Antibody recognition of a DUF35 domain-containing protein

The target, a DUF35 domain-containing protein from Actinomycetaceae (possibly a single domain of it): MATPVWVTGDIIAITYPGAPGGNGAHTPEVRIAVETTAGLLTLIFQGRRTIDCVRVGDRIRARIVPLRRRGVLVAYNPEYIVL

The starting antibody Fv: VH: EVQLVESGGGLIQPGGSLRLSCAASGLFNSYLAYSWVRQAPGKGLEWVSVINFSGKTHYADSVKGRFTISRDNSKNTLYLQMNSLRAEDTAVYYCARPDIISMSWGQGTLVTVSS VL: DIQMTQSPSSLSASVGDRVTITCQASQDIGRDLNWYQQKPGKAPKLLIYDATSLQTGVPSRFSGSGSGTDFTFTISSLQPEDIATYYCQQTYEPPLTFGQGTRLEIK

Computed backbone of the complex, before any changes:
Amino acid sequence: MATPVWVTGDIIAITYPGAPGGNGAHTPEVRIAVETTAGLLTLIFQGRRTIDCVRVGDRIRARIVPLRRRGVLVAYNPEYIVL
Amino acid sequence: EVQLVESGGGLIQPGGSLRLSCAASGLFNSYLAYSWVRQAPGKGLEWVSVINFSGKTHYADSVKGRFTISRDNSKNTLYLQMNSLRAEDTAVYYCARPDIISMSWGQGTLVTVSS
Amino acid sequence: DIQMTQSPSSLSASVGDRVTITCQASQDIGRDLNWYQQKPGKAPKLLIYDATSLQTGVPSRFSGSGSGTDFTFTISSLQPEDIATYYCQQTYEPPLTFGQGTRLEIK
Repeated sequence: MATPVWVTGDIIAITYPGAPGGNGAHTPEVRIAVETTAGLLTLIFQGRRTIDCVRVGDRIRARIVPLRRRGVLVAYNPEYIVL
Repeated sequence: EVQLVESGGGLIQPGGSLRLSCAASGLFNSYLAYSWVRQAPGKGLEWVSVINFSGKTHYADSVKGRFTISRDNSKNTLYLQMNSLRAEDTAVYYCARPDIISMSWGQGTLVTVSS
Repeated sequence: DIQMTQSPSSLSASVGDRVTITCQASQDIGRDLNWYQQKPGKAPKLLIYDATSLQTGVPSRFSGSGSGTDFTFTISSLQPEDIATYYCQQTYEPPLTFGQGTRLEIK
């Protein structure tokens, strides 16, 4: 089991889900791209269409279980603190 | 697992230029940051420069304006262009690839700046 | 820039002793701190990341503690192979500064 770690970085992009699909609901996701001193980290918040009090340019600290997908470090529904 | 191998070090006179190279087996991962760290003989580690995944660069004040970090993803190679070299730049230069829970270092290449 | 003040600069201890090295950051860096071991003629080796997490393959006698500005590195029972210089490094923001190092010797 991978041990959770705290990672700090700057938010460089936030991607919001589009309008709900007409024929079927897809679980909405908010994706936050974070530039860290080790590279790109993508935070993925499932089940949300928005995320409050988070903006591009904010510094964020997230508690992640490291998972690499296609070379990118990703974390699902992490605990976080905006600094 | 990545292996890093530096090259390009040598003896150069003050005011001269050198370009260091760091070849890596894993640099196809364009989402990582890459760094140079140096160590003067008998002294501690000094961070020199980083290039982030976005291409943004940062430099220690002691080298700003004289050194340029760059990378060529097609060649899996990180570079450090060192201009206007000074005696105090004499050091072993390491390339390093931090990866959240790990750290890869090269073996180092010696740069000696002396008349 | 974040200053990293490491203490002591050198240290002698006997095999079996508990060894403690400290590192102080000039501002709150959370847990963004690594500890490295370096033996003469070799590249540094990561021992501890995220202030407290032991790197794979590192013996359990090594540990780290602290958060914010004050950090401690401990060797619970010094072994002969632990002769090295130890460095802390903040990983919070560039420039990613190192402490000045602690040279550890066996009495």

The site centred on the target's Thr37–Gly39 loop, flanked by strand residues Glu35 and Leu40. The heavy chain also reached Ile12, Val7, Arg68 and Gly71–Leu73, while the light chain met Val5, Trp6, Thr8, Arg59 and Leu83. Target residues appear without a prefix; antibody residues carry H: (heavy) or L: (light) and are numbered sequentially along each chain.

Every structure and binding effect was computed, not measured. Each round made substitutions in the incumbent, the best design up to that point.

1. H:Phe28→Tyr/L:Thr91→Ile changed a CDR-H1 residue with no lasting contact and a CDR-L3 residue whose backbone hydrogen-bonded to Thr37. A predicted gain made this the incumbent. The backbone bond survived, H:Ile100 reached Val5, and the H:Ser54 backbone bonded to Glu35. Neither new side chain added a contact, leaving the cause unclear.

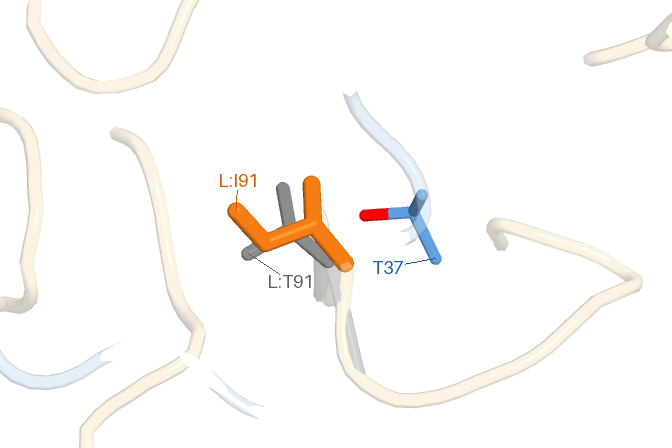
L:Thr91→Ile beside Thr37, with the old side chain gray, the new one orange and the target blue. Each close-up shows one of several predicted models, with close polar atoms joined by dashes; the text goes by what most predictions agree on, which may be fewer bonds.

2. H:Asn29→Tyr/L:Asp32→Tyr replaced hydrogen-bond partners of the Gly71 backbone and Thr8, respectively. The predicted loss was large, and the incumbent stood. The variant could not be placed reliably; bulky rings may have fitted poorly where short polar groups had been.

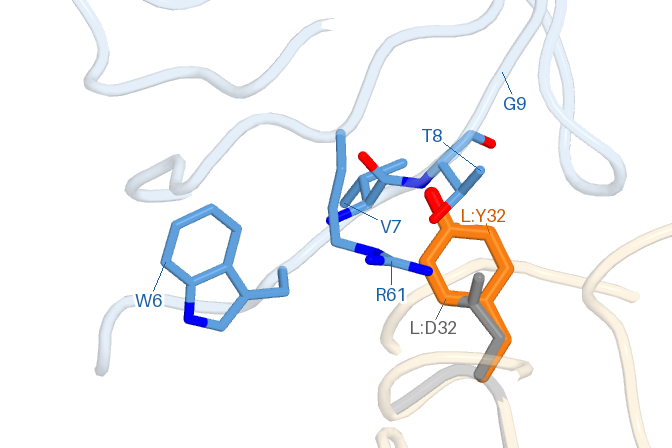
L:Asp32→Tyr near Trp6, Thr8 and Arg61, overlaid on the earlier pose.

3. H:Ala33→Thr/H:Ser54→Asp altered an alanine held against Ala38, backbone to backbone, and a CDR-H2 serine bonded to Glu35. The predicted effect was strongly negative, and both were discarded. No dependable pose emerged. Threonine may have crowded the loop, or aspartate repelled Glu35.

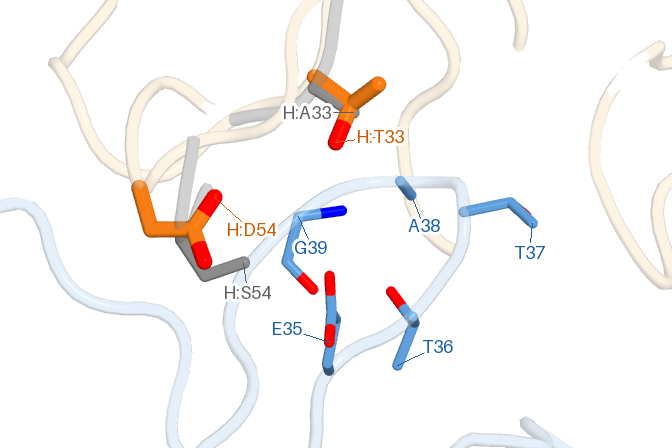
H:Ala33→Thr/H:Ser54→Asp along Glu35–Gly39.

4. H:Leu32→Phe/L:Asp32→Glu/L:Tyr49→Glu changed a leucine grazing Ala38, Gly39 and Arg68, the partner of Thr8, and a framework tyrosine resting on Val5. A predicted loss left the incumbent in place. H:Phe32 settled against Arg68, but the Thr8 bond and the tyrosine's packing disappeared, as did bonds to Ala38 and Gly71. These losses probably outweighed the new packing.

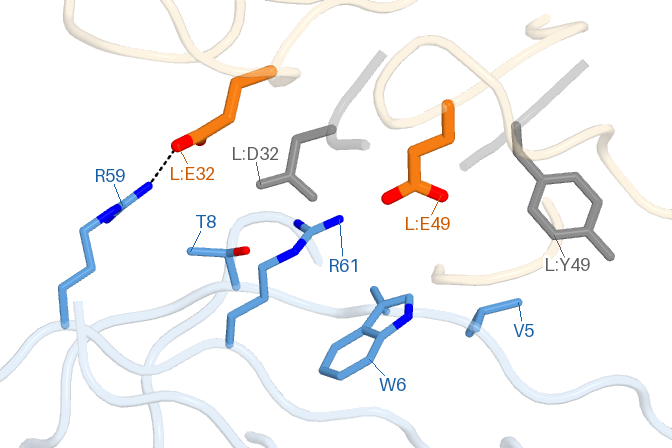
L:Asp32→Glu/L:Tyr49→Glu near Val5, Thr8 and Arg61.

5. H:Leu32→Val/H:Phe53→Ala/L:Tyr92→Ser shortened the same leucine and removed two rings. H:Phe53 had covered Ile12, Gly39 and Leu40, and L:Tyr92 had covered Thr8, Arg59 and Leu83. The set was rejected with a large predicted loss. Valine and alanine only brushed the target, and serine kept just a backbone bond to Arg59, suggesting that lost aromatic packing was costly.

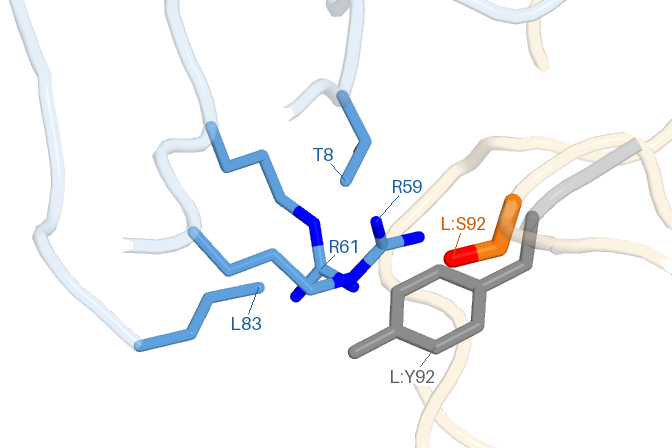
L:Tyr92→Ser beside Thr8, Arg59 and Leu83.

6. H:Asn29→Pro/H:Ile100→Met replaced the partner of Gly71 and a CDR-H3 side chain lying on Val5, Val7 and Leu73. A large predicted loss ruled out the pair. Proline made no stable contact, methionine traded Val5 for Thr36 and Ala38, and the H:Ala33 backbone bond broke. Proline's rigidity may have distorted CDR-H1, though methionine could also have contributed.

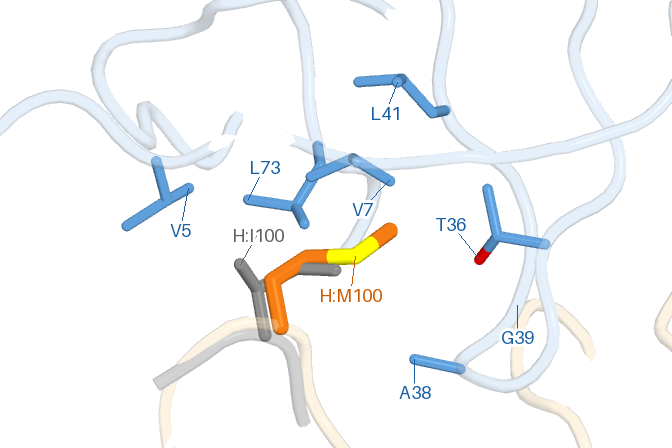
H:Ile100→Met among Val5, Val7, Ala38 and Leu73.

7. H:Tyr31→Ser/H:Leu32→Asp removed a ring touching Leu40, Gly71 and Val72, along with the loosely engaged leucine. The predicted effect was neutral, so the incumbent remained. Serine retained packing and a backbone bond with Leu40 and bonded to the Gly71 backbone, while aspartate formed a salt bridge with Arg68. These polar contacts may have offset the missing ring.

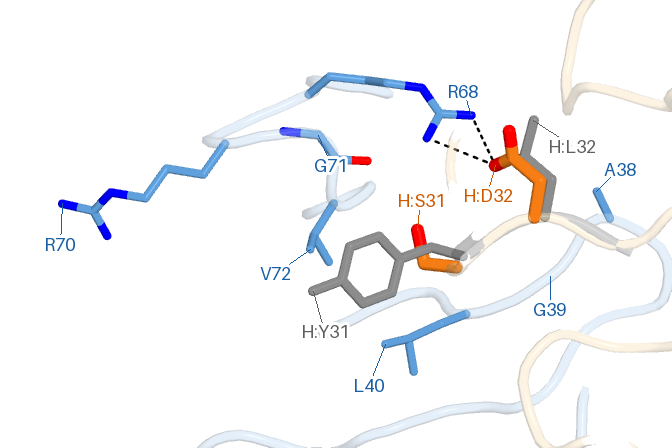
H:Tyr31→Ser/H:Leu32→Asp near Leu40, Arg68 and Gly71.

8. L:Arg31→Val/L:Asp32→Phe changed CDR-L1 residues that lay against Trp6 and bonded to Thr8. The predicted effect was strongly negative, and neither was kept. The pose was uncertain. Every replacement of L:Asp32 had now accompanied a loss, suggesting that its short carboxylate suited Thr8, although it was never changed alone.

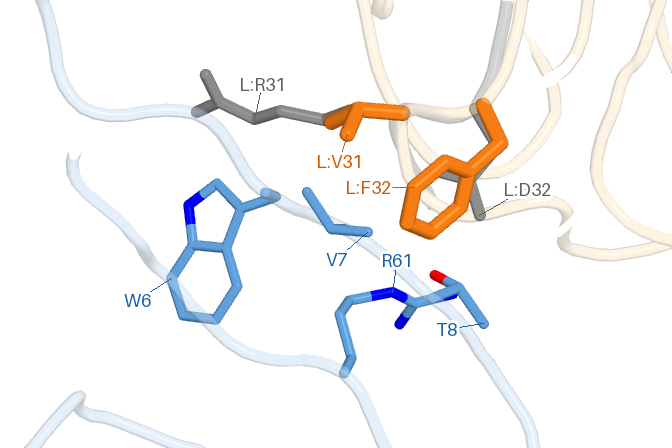
L:Arg31→Val/L:Asp32→Phe near Trp6 and Thr8, overlaid on the earlier pose.

9. H:Leu32→Asn/H:Phe53→Tyr/L:Gly30→Phe altered the grazing leucine, the ring over Ile12, Gly39 and Leu40, and a CDR-L1 glycine scarcely reaching Arg61. All three entered the incumbent with a predicted gain. The heavy-chain replacements kept their predecessors' contacts, whereas L:Phe30 added packing against Arg61 and Leu83, a plausible but unisolated cause. CDR-H1 contacts also shifted: H:Tyr28 met Arg70 and Gly71, while H:Asn29 and H:Ala33 lost their hydrogen bonds.

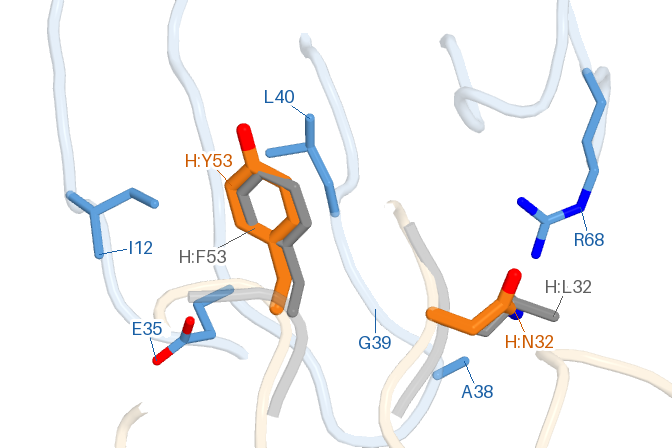
H:Leu32→Asn/H:Phe53→Tyr near Ile12, Leu40 and Arg68.

10. H:Tyr31→Gly/H:Tyr53→Leu removed two rings that shared Leu40 and extended to Val72 and Ile12, respectively. The result was a predicted loss, and both tyrosines stayed. Glycine preserved only the backbone bond, and leucine touched only Leu40. Unlike round 7, no new polar contacts appeared that might have compensated.

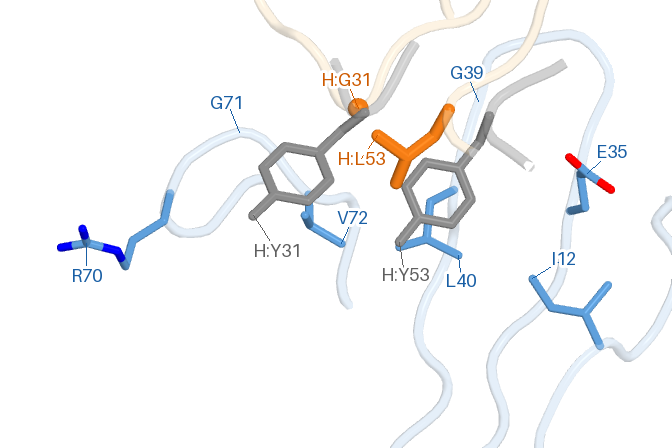
H:Tyr31→Gly/H:Tyr53→Leu around Ile12, Leu40 and Val72.

11. H:Tyr28→Phe/H:Ile101→Val trimmed a tyrosine lying on Arg70 and Gly71 and an isoleucine skimming Pro66. Predicted binding was essentially unchanged, and the incumbent held. Valine still skimmed Pro66. Phenylalanine lost contact, but H:Asn29 regained Gly71, suggesting that CDR-H1 had comparable alternative ways to engage this loop.

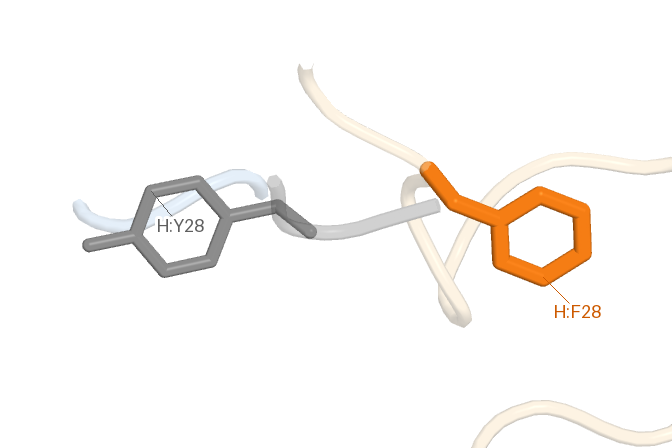
H:Tyr28→Phe, with the old binder overlaid on the new pose and no target residue near enough to draw.

12. H:Asp99→His/H:Ile101→Leu replaced the CDR-H3 salt-bridge partner of Arg68 and the isoleucine near Pro66. The predicted effect was negative, so the pair was dropped. Leucine packed against Val5 and Pro66, but histidine hardly engaged Arg68. The extra packing apparently could not replace the charge pair.

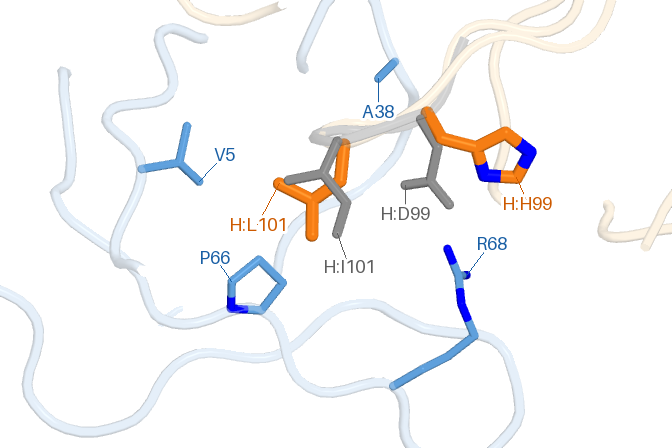
H:Asp99→His/H:Ile101→Leu near Val5, Pro66 and Arg68.

13. H:Asn32→Phe/H:Asn52→Leu exchanged one asparagine brushing Ala38, Gly39 and Arg68 and another hydrogen-bonded to Glu35. This brought a predicted gain and a new incumbent. Phenylalanine lay against Arg68, leucine packed against Glu35, and H:Ala33 recovered its backbone bond to Ala38. Aromatic faces suit arginine, and the central loop may have been better seated. The same phenylalanine had accompanied a loss in round 4, where the light-chain substitutions perhaps masked a benefit.

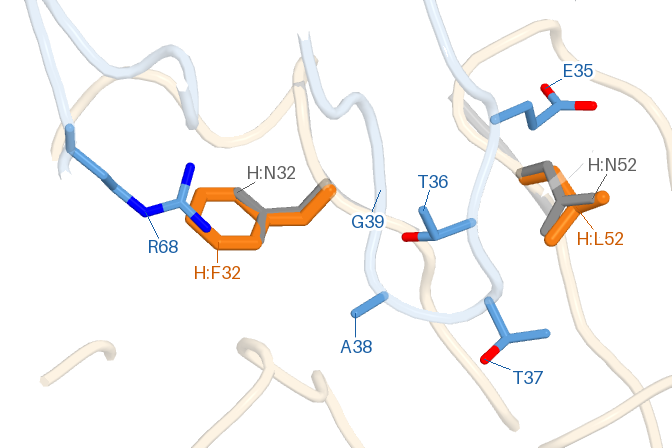
H:Asn32→Phe/H:Asn52→Leu beside Glu35, Ala38 and Arg68.

14. H:Ala33→Asn/H:Leu52→Phe enlarged the residues touching Ala38 and Glu35. A predicted loss followed, and neither was retained. Asparagine bonded to the Thr36 and Thr37 backbone instead of Ala38. Phenylalanine still met Glu35, but the H:Ser54 backbone bond and H:Pro98 packing on Ala38 vanished. Added bulk probably disturbed the fit around the loop.

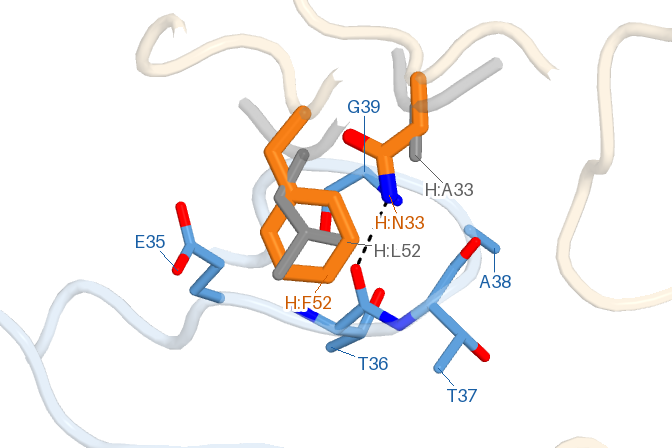
H:Ala33→Asn/H:Leu52→Phe along Glu35–Gly39.

15. L:Tyr49→Glu/L:Ile91→Asn changed the ring on Val5 and the residue whose backbone bonded to Thr37. The incumbent survived, as the predicted effect was negative. Asparagine bonded to Thr37, but glutamate only grazed Val5 and Trp6, and H:Ala33 left Ala38. As in round 4, a carboxylate seemed a poor partner for nonpolar Val5.

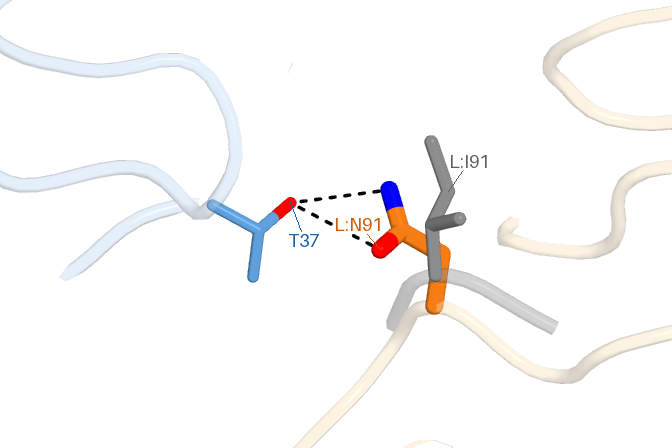
L:Ile91→Asn beside Thr37.

16. H:Pro98→Trp/L:Phe30→Asp replaced a proline against Ala38 and the ring spanning Arg61 and Leu83. The predicted loss was large, and the variant was set aside. Aspartate formed a salt bridge with Arg61 but gave up Leu83. Tryptophan still touched Ala38, yet H:Phe32 left Arg68 and the H:Ala33 backbone bond broke, possibly through crowding.

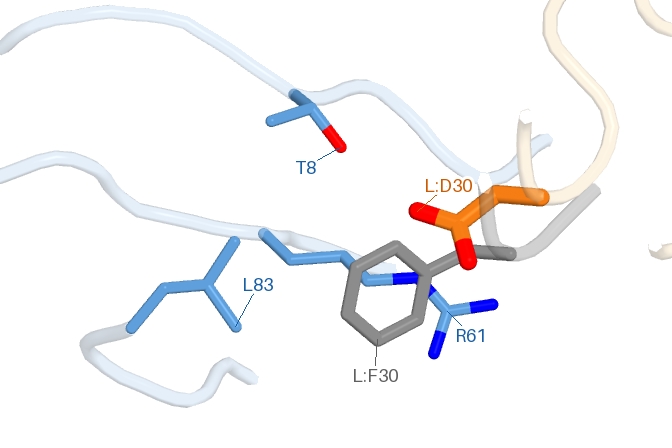
L:Phe30→Asp near Thr8, Arg61 and Leu83.

The best design came from round 13 and showed a large predicted gain over the start. It carried H:Phe28→Tyr/H:Leu32→Phe/H:Asn52→Leu/H:Phe53→Tyr/L:Gly30→Phe/L:Thr91→Ile, and its interface was modelled with confidence.

Its sequence: VH: EVQLVESGGGLIQPGGSLRLSCAASGLYNSYFAYSWVRQAPGKGLEWVSVILYSGKTHYADSVKGRFTISRDNSKNTLYLQMNSLRAEDTAVYYCARPDIISMSWGQGTLVTVSS VL: DIQMTQSPSSLSASVGDRVTITCQASQDIFRDLNWYQQKPGKAPKLLIYDATSLQTGVPSRFSGSGSGTDFTFTISSLQPEDIATYYCQQIYEPPLTFGQGTRLEIK

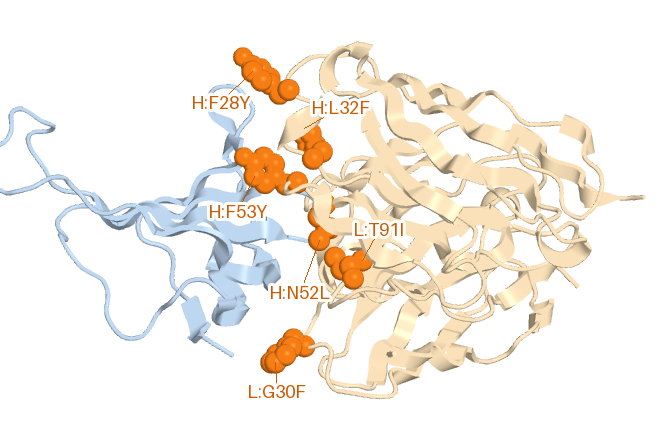
The final complex, with the target pale blue, the antibody pale orange and side chains differing from the start as orange spheres.

Because substitutions always came in groups, preferences at single positions remained inferences. The predictions favored a close fit around the central loop, with compact H:Ala33 and H:Pro98 against Ala38 and backbone bonds to Thr37, Ala38 and Leu40. Around it they favored aromatic packing: H:Tyr53 on Ile12 and Leu40, H:Phe32 on Arg68, L:Tyr49 on Val5, and L:Phe30 and L:Tyr92 on Leu83 and the nearby arginines. Nonpolar H:Ile100 suited Val5, Val7 and Leu73, while short polar side chains paired H:Ser54 with Glu35, H:Asp99 with Arg68, and L:Asp32 with Thr8 and Arg61. The predictions disfavored added bulk at H:Ala33, H:Pro98 or L:Asp32, acids in place of H:Ser54 or L:Tyr49, and the removal of interface rings without compensating contacts.